# Interface mutations in a nanobody designed against transcription elongation factor 1 homolog

The starting design was a 126-residue nanobody modelled against eukaryotic transcription elongation factor 1 homolog, where it lay across a strand, a loop and an acidic helix. All structures and effects on binding described here were computed rather than measured.

Target sequence: MGKRKSSSKKPTGSKRPPPLDTVFTCLFCNHEKAVSCKIDEKARIGYLSCKICGQKFSADTNPLDQPIDVYSLWIDACEDVANEQER

Starting nanobody: EVQLVESGGGVVQPGGSLRLSCAASGFDFERYNMYWYRQAAGIERELIASIFGTGGARYVKSVKGRFTISRDNSENTMYLQMNSLRAEDTGLYYCAKRRVVGVLDPSRGNPLQYYWGQGTLVTVSS

Predicted structure:
């Protein structure tokens, strides 16, 4: 059977289950565990910062968001900017 | 453009079950987290469940254990299986996706844009 995105049906398990990290690899400087994310629950704002290159980001969050979701929003936003520039 | 279409709502007795669907188009579905919200009359929309692009799911307390969110990325479709339905589950159910709006500005929170479907009505009554 053909693969769609990856050898696909395999091993999405490598991303599972697992722990919901609060530190991540920086998209800009590529240092591992350089980006930390946190959420101010009262303000419902998530914050991201890279301790190496100084990248920062923030975005509104919802009650189910956790630090990894702030990272995902950042990745998505950066990709959206890149795709628009390719046009 | 982004389009979300909910279906599967209906009238059901307490304790009953329904399965909702959300057909998505206009974006790379598997890349984005997706959400179910609901709205009872006179109340603001409330988040009830979210699902990662890779399938991990989370729920608010009021539905945890009764509702199951899932997705089929090959069909660009998200689902909500609702079991053990109660009268307070009555409302209009929306699927949603979101994106960050504006430039990446670290000095303040970037607002989110939500994309909504038209909703599918669930009525739980005896």
């Amino acid at each position: 059977m053909g693969k769609r995105k990856s050898s696909s049906k395999k091993p999405t398990g490598s991303k599972r289950p697992p722990p919901l990290d609060t530190v991540f690899t920086c998209l800009f400087c590529n240092h591992e565990k350089a980006v930390s994310c946190k959420i101010d629950e009262k303000a419902r704002i998530g914050y991201l910062s890279c301790k190496i290159c100084g990248q920062k980001f923030s975005a509104d969050t919802n009650p189910l968001d956790q630090p990894i979701d702030v990272y995902s929003l950042w990745i998505d936003a950066c990709e959206d900017v890149a795709n628009e520039q390719e046009r | 453009e982004v389009q979300l279409v909910e279906s599967g709502g209906g009238v059901v007795q307490p304790g009953g079950s329904l399965r909702l669907s959300c057909a998505a188009s206009g974006f790379d579905f598997e890349r984005y987290n997706m959400y179910w919200y609901r709205q009872a009359a006179g109340i603001e929309r409330e988040l009830i469940a979210s699902i990662f692009g890779t399938g991990g799911a989370r729920y608010v307390k009021s539905v945890k254990g009764r509702f199951t969110i899932s997705r089929d990325n090959s069909e660009n479709t998200m689902y909500l299986q609702m079991n053990s339905l109660r009268a307070e589950d009555t409302g209009l159910y929306y699927c949603a996706k979101r994106r960050v709006v504006g430039v990446l500005d670290p000095s303040r929170g970037n607002p989110l844009q939500y994309y909504w479907g038209q909703g599918t009505l669930v009525t739980v009554s005896s």

Residues were numbered sequentially along each chain, without an antibody scheme. In CDR1, Arg31 formed salt bridges with Asp76 and Glu79 of the target helix, and Asn33 hydrogen-bonded to target Asp69. In CDR2, Phe52 rested on target Leu20, while Arg58 paired with Asp69 and joined framework Leu47 and Val60 around Leu64 of the target loop. CDR3 spanned the site: Val100 met target Phe57, Leu73 and Ala77, Leu112 met target Asp60 and Leu73, and Asn110 made main-chain hydrogen bonds with Ser58 and Asp60 of the target strand.

Each nanobody mutant was built from, and compared with, the best design so far, termed the template.

## 1. Position 52

Arginine in place of Phe52 left the predicted hold on the target far tighter. Phenylalanine had touched target Leu20, whereas arginine hydrogen-bonded to Gln66 and formed a salt bridge with Asp69. A long, positive side chain probably suited this acidic end of the helix better. The mutant became the template.

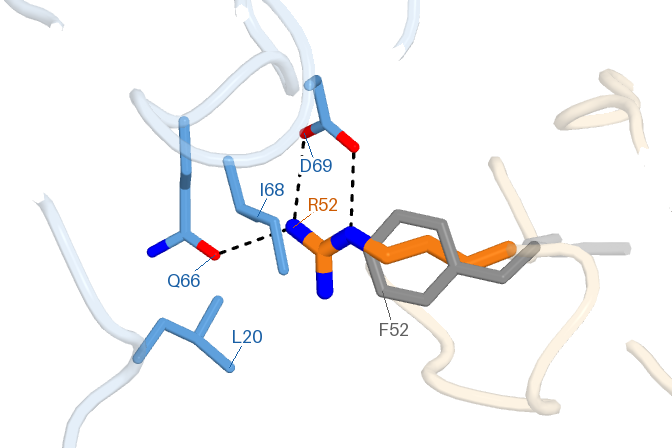
Arginine (orange) in place of Phe52 (gray), with target Leu20, Gln66, Ile68 and Asp69 (blue). The close-ups each come from a single predicted structure, whose polar contacts are dashed; the description keeps to bonds found in a majority of the models.

## 2. Position 109

With arginine in place of Gly109, computed binding stayed about level. The CDR3 glycine had only grazed the target, while arginine lay against target Ile45, Ala59 and Asp60 and paired with the last. The cost of desolvating and ordering it may have offset that salt bridge. The template was retained.

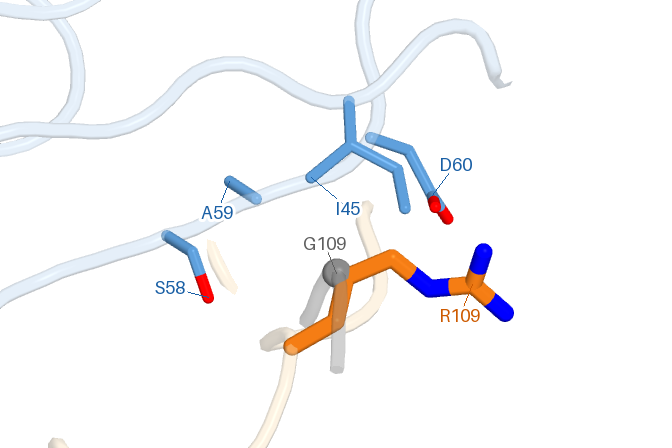
Arginine in place of Gly109, with target Ile45, Ser58, Ala59 and Asp60.

## 3. Position 100

Leucine in place of Val100 was examined next, and it enhanced predicted binding. This CDR3 residue kept target Leu73 and Ala77 as neighbours but exchanged Phe57 for Asp76. Binder Arg98 and Leu112 gained hydrogen bonds to target Asp60, although Arg98 lost its salt bridge with Asp65 and some bonds to target Ser58 disappeared. The longer side chain may have seated CDR3 more favourably. Leu100 was carried forward.

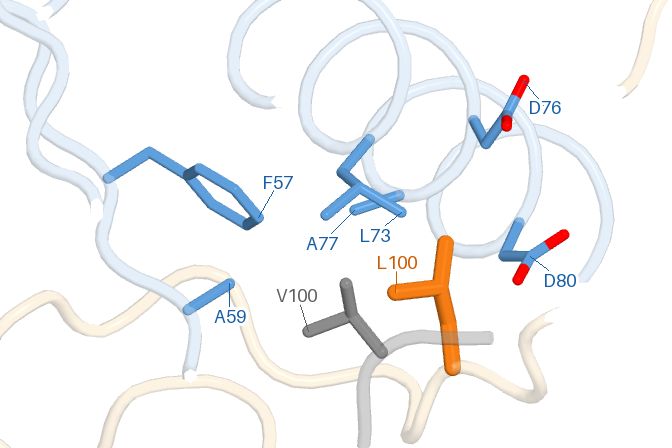
Leucine in place of Val100, with target Phe57, Leu73, Asp76 and Ala77.

## 4. Position 106

The model suggested that leucine in place of Pro106 scarcely affected recognition. Leucine kept the CDR3 proline's contact with target Phe57 and reached Val81, but gave up Lys56 and a backbone hydrogen bond to Ser58. Gains and losses apparently balanced, and proline was kept.

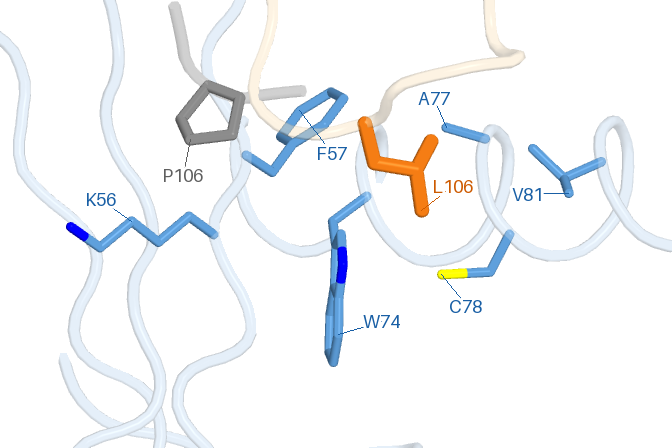
Leucine in place of Pro106, with target Lys56, Phe57 and Val81, the old binder superposed on the new pose.

## 5. Position 112

Histidine in place of Leu112 left the modelled hold far looser and was rejected. In CDR3, leucine had covered target Asp60, Thr61 and Asn62, with a backbone hydrogen bond to Asp60; histidine merely rested against Asp60. Binder Pro106 also lost contacts with the strand. A rigid, polar ring probably fitted this strand-to-loop junction less well than an aliphatic chain.

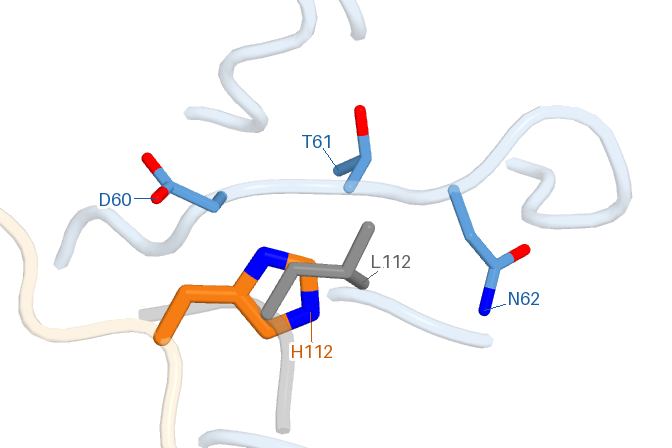
Histidine in place of Leu112, with target Asp60, Thr61 and Asn62.

## 6. Positions 52, 104 and 112

With threonine in place of Arg52, tyrosine in place of Leu104 and lysine in place of Leu112, predicted binding fell steeply. The mutant could not be placed reliably, so its contacts were unknown. Threonine could not supply arginine's salt bridge to target Asp69, and both leucines had provided packing, but no single cause could be assigned. The template stood.

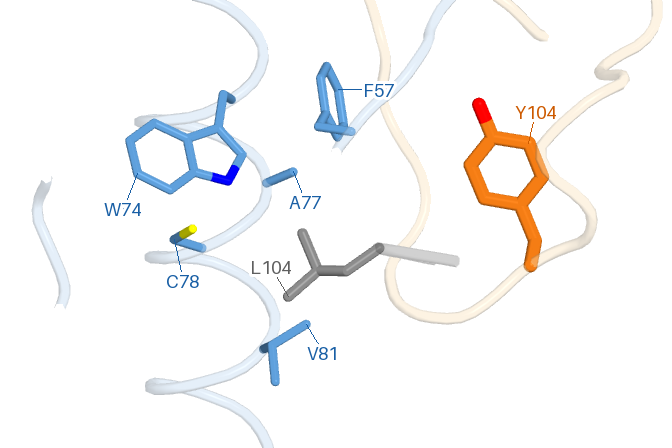
Tyrosine in place of Leu104, superposed on the template's pose, with target Phe57, Ala77, Cys78 and Val81.

## 7. Positions 33, 100 and 114

Glutamine in place of Asn33, isoleucine in place of Leu100 and glutamine in place of Tyr114 were examined together, and greatly diminished computed binding. Gln33 preserved the hydrogen bond to target Asp69. Ile100 left target Leu73 and Asp76 for Asp80, keeping Ala77, and Gln114 lost tyrosine's hydrogen bond to target Asn62. The CDR3 changes seemed the likelier causes, though neither was isolated. None was kept.

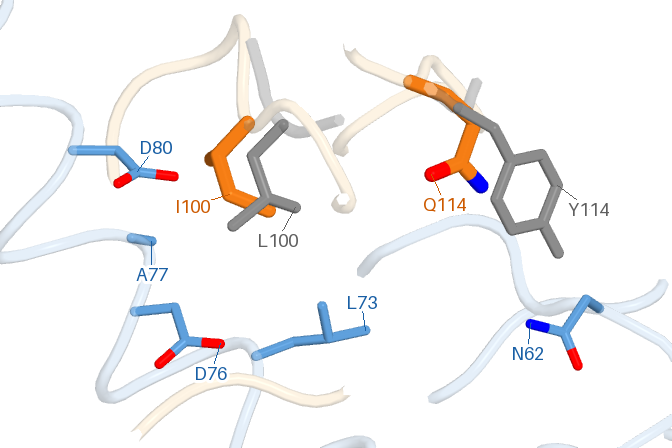
Isoleucine in place of Leu100 and glutamine in place of Tyr114, with target Asn62, Leu73, Asp76, Ala77 and Asp80.

## 8. Position 109

Modelling indicated that alanine in place of Gly109 made little difference to recognition. Where glycine had skimmed target Ser58, alanine lay against Ser58 and Ala59. Binder Pro106 and Leu112 lost backbone hydrogen bonds to the strand, perhaps cancelling that gain. Glycine remained.

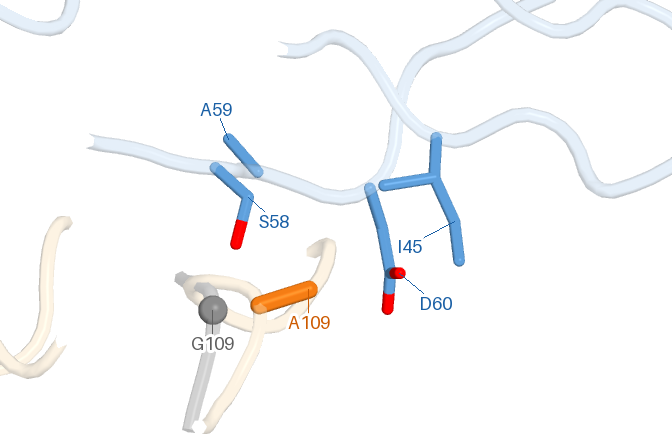
Alanine in place of Gly109, with target Ile45, Ser58, Ala59 and Asp60.

## 9. Positions 58, 104 and 112

Asparagine in place of Arg58, with tyrosine in place of both Leu104 and Leu112, left the predicted hold much looser. Asn58 still met target Leu64 and Gln66 but lacked arginine's bond to the Leu64 backbone. Tyr104 kept most of leucine's packing and bonded to the backbone of target Lys56, whereas Tyr112 lost target Thr61 and Asn62. This resembled the histidine mutant, suggesting that position 112 contributed. The set was discarded.

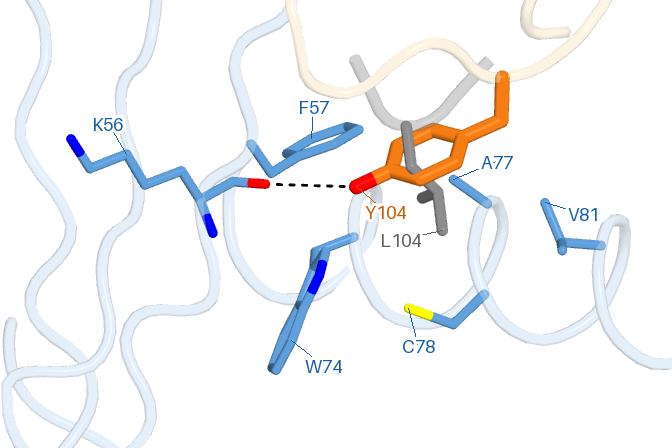
Tyrosine in place of Leu104, with target Lys56, Phe57, Ala77 and Val81.

## 10. Positions 31, 106 and 112

When lysine was put in place of Arg31, and tyrosine in place of both Pro106 and Leu112, computed binding dropped sharply. Despite its charge, Lys31 did not sustain arginine's salt bridges with target Asp76 and Glu79, perhaps because spanning them required the broader guanidinium group. Tyr106 retained only target Lys56, and Tyr112 lost target Asn62 and the hydrogen bond to Asp60. These effects were inseparable, and the template was unchanged.

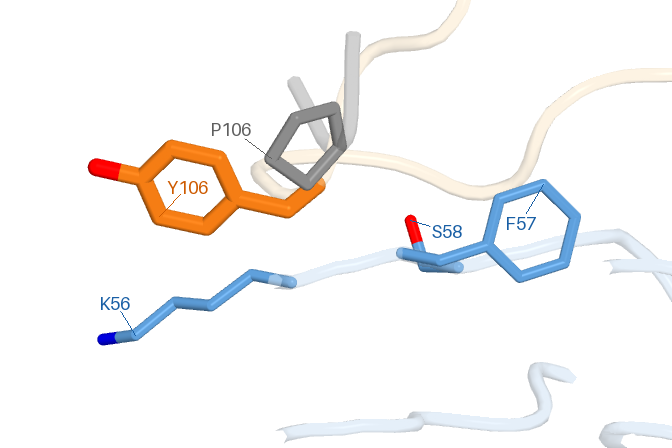
Tyrosine in place of Pro106, with target Lys56, Phe57 and Ser58.

## 11. Position 59

Isoleucine in place of Tyr59 was examined, and predicted binding was essentially unaffected. Both residues only brushed target Leu64, consistent with a peripheral role for this CDR2 position. Tyrosine was retained.

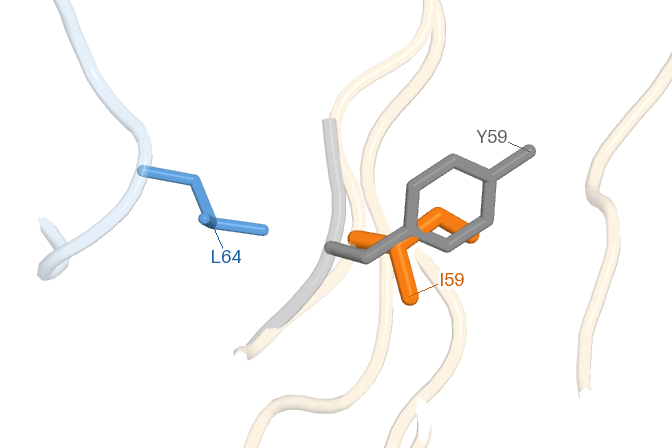
Isoleucine in place of Tyr59, with target Leu64.

## 12. Position 110

The model suggested that proline in place of Asn110 hindered recognition. Asparagine had paired its main chain with target Ser58 and Asp60, whereas proline made only glancing contact. Proline lacks an amide hydrogen and restricts the backbone, which probably prevented this pairing. A new bond from binder Gly109 to Ser58 evidently did not compensate, and the mutation was dropped.

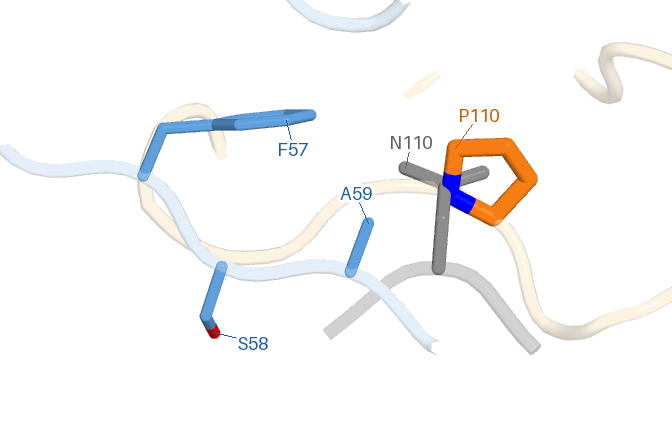
Proline in place of Asn110, with target Phe57, Ser58 and Ala59.

## 13. Positions 52, 56 and 110

Lysine in place of Arg52, tyrosine in place of Gly56 and isoleucine in place of Asn110 left the predicted hold tighter. Lys52 preserved the interactions with target Gln66 and Asp69 and added Ile68. Tyr56, in CDR2, reached target Leu20, where glycine had made no lasting contact. Ile110 kept the main-chain pairing and extended its packing from target Ala59 to Phe57. Extra nonpolar contact around intact polar bonds plausibly explained the gain, although no mutation could be credited alone. All three entered the template.

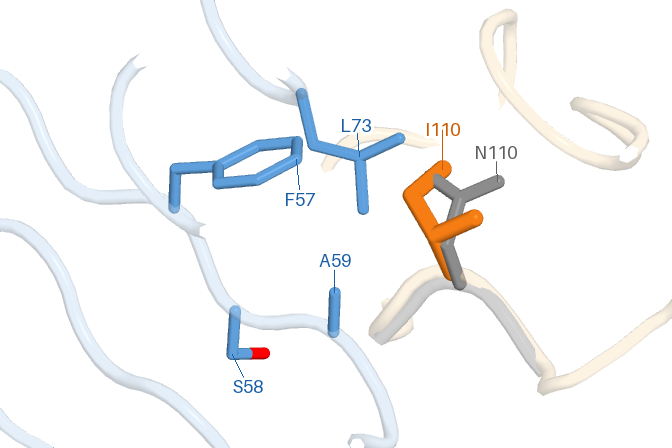
Isoleucine in place of Asn110, with target Phe57, Ser58, Ala59 and Leu73.

## 14. Position 109

With proline in place of Gly109, modelled binding stayed roughly flat. The ring settled against target Ile45, Ser58 and Ala59, where glycine had made little contact. Unlike residue 110, this glycine had no main-chain pairing to lose, which may explain the tolerance. Proline was not adopted.

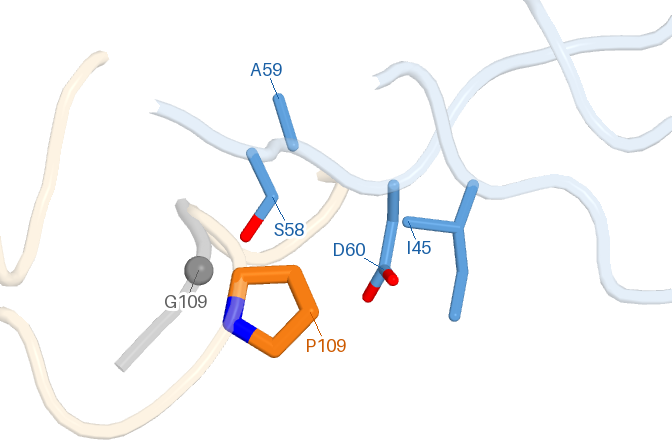
Proline in place of Gly109, with target Ile45, Ser58, Ala59 and Asp60.

## 15. Position 109

Asparagine in place of Gly109 was also examined, with little effect on predicted binding. Glycine's slight contact gave way to hydrogen bonds with target Ser58, Asp60 and the Ala59 backbone. These may simply have replaced bonds to water. The template kept glycine.

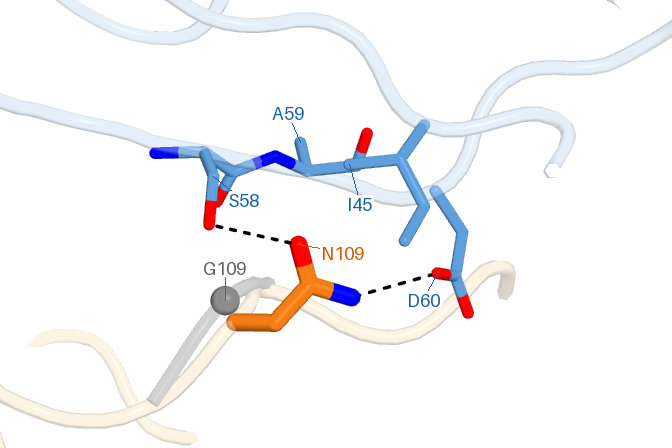
Asparagine in place of Gly109, with target Ile45, Ser58, Ala59 and Asp60.

## 16. Position 56

According to the model, threonine in place of Tyr56 hardly altered recognition. The shorter residue lost target Leu20 and found no stable partner. That contact therefore seemed dispensable, pointing indirectly to Lys52, Ile110 or both as the source of the gain in mutant 13. Tyrosine stayed.

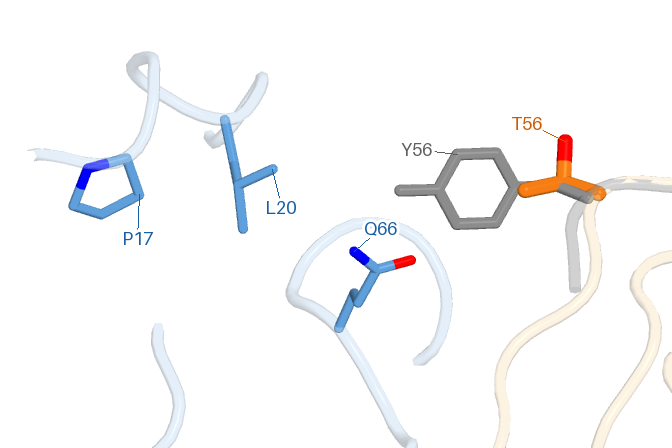
Threonine in place of Tyr56, with target Pro17, Leu20 and Gln66.

## 17. Position 35

Histidine in place of Tyr35 left the computed hold much as it was. The CDR1 tyrosine had hydrogen-bonded to target Asp65, whereas histidine only grazed Asn62. The bond apparently contributed little, and the template was retained.

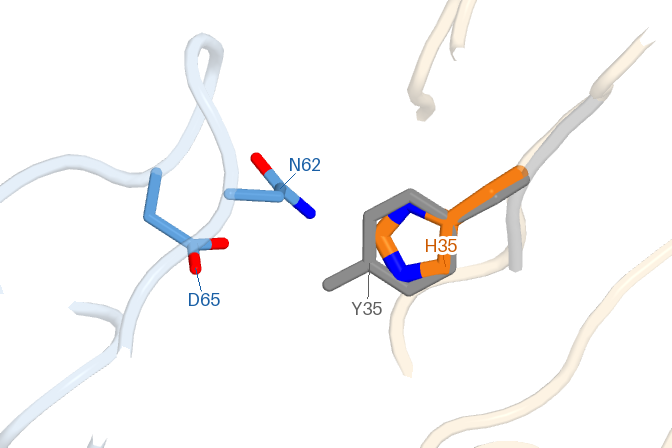
Histidine in place of Tyr35, with target Asn62 and Asp65.

## 18. Positions 33, 110 and 111

With lysine in place of Asn33, threonine in place of Ile110 and tyrosine in place of Pro111, predicted binding fell far below the template's. No dependable pose emerged, so new contacts could not explain the decline. Asn33 had bonded to target Asp69 and Ile110 had lain along the strand, while Pro111, scarcely in contact, may have shaped CDR3. All three mutations were rejected.

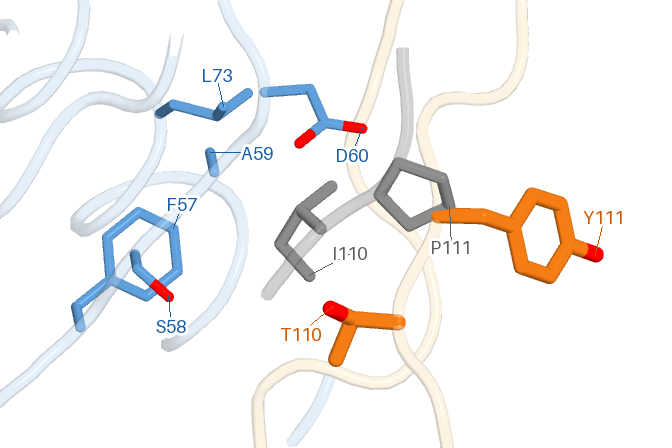
Threonine in place of Ile110 and tyrosine in place of Pro111, superposed on the template's pose, with target Phe57, Ser58, Ala59 and Asp60.

## 19. Position 104

Phenylalanine in place of Leu104 was examined, and modelled binding was about the same. This CDR3 residue shifted its contact along the target helix from Val81 to Glu84, and binder Val103 also lost Val81. The exact packing here appeared to matter little, and leucine was kept.

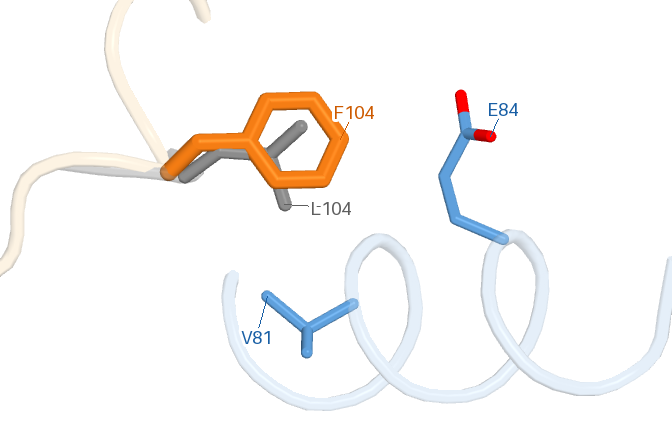
Phenylalanine in place of Leu104, with target Val81 and Glu84.

## The best design and what the target favoured

The best design was mutant 13, which differed from the start by Lys52, Tyr56, Leu100 and Ile110. Its predicted binding was far better, and its interface was modelled with confidence.

Final nanobody: EVQLVESGGGVVQPGGSLRLSCAASGFDFERYNMYWYRQAAGIERELIASIKGTGYARYVKSVKGRFTISRDNSENTMYLQMNSLRAEDTGLYYCAKRRLVGVLDPSRGIPLQYYWGQGTLVTVSS

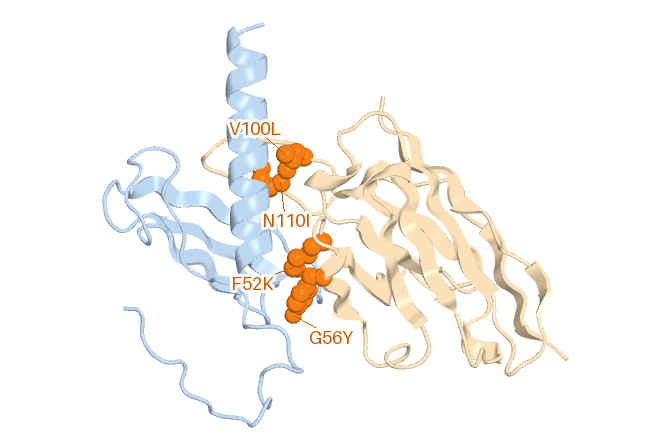
The final complex, with the target pale blue, the binder pale orange and side chains differing from the start as orange spheres.

Against the target's acidic helix, the predictions favoured well-placed positive charge: arginine or lysine at binder position 52, facing Asp69 and nearby Gln66. They also preferred leucine to valine at position 100, further along that helix. At the target strand, they favoured a residue 110 able to pair its main chain with Ser58 and Asp60, as asparagine and isoleucine did, and leucine at position 112 over target Asp60 to Asn62. Binder Arg31, Asn33, Arg58 and Tyr114 supplied polar contacts that seemed worth preserving, although they were changed only in combination.

The predictions argued against proline at position 110 and against histidine at position 112, where lysine and tyrosine also appeared only in much poorer mutants. The single mutations at binder positions 35, 56, 59, 104, 106 and 109 were tolerated without benefit. At position 109 in particular, new packing, hydrogen bonds and even a salt bridge left predicted binding about the same, so additional contacts alone did not make a better design.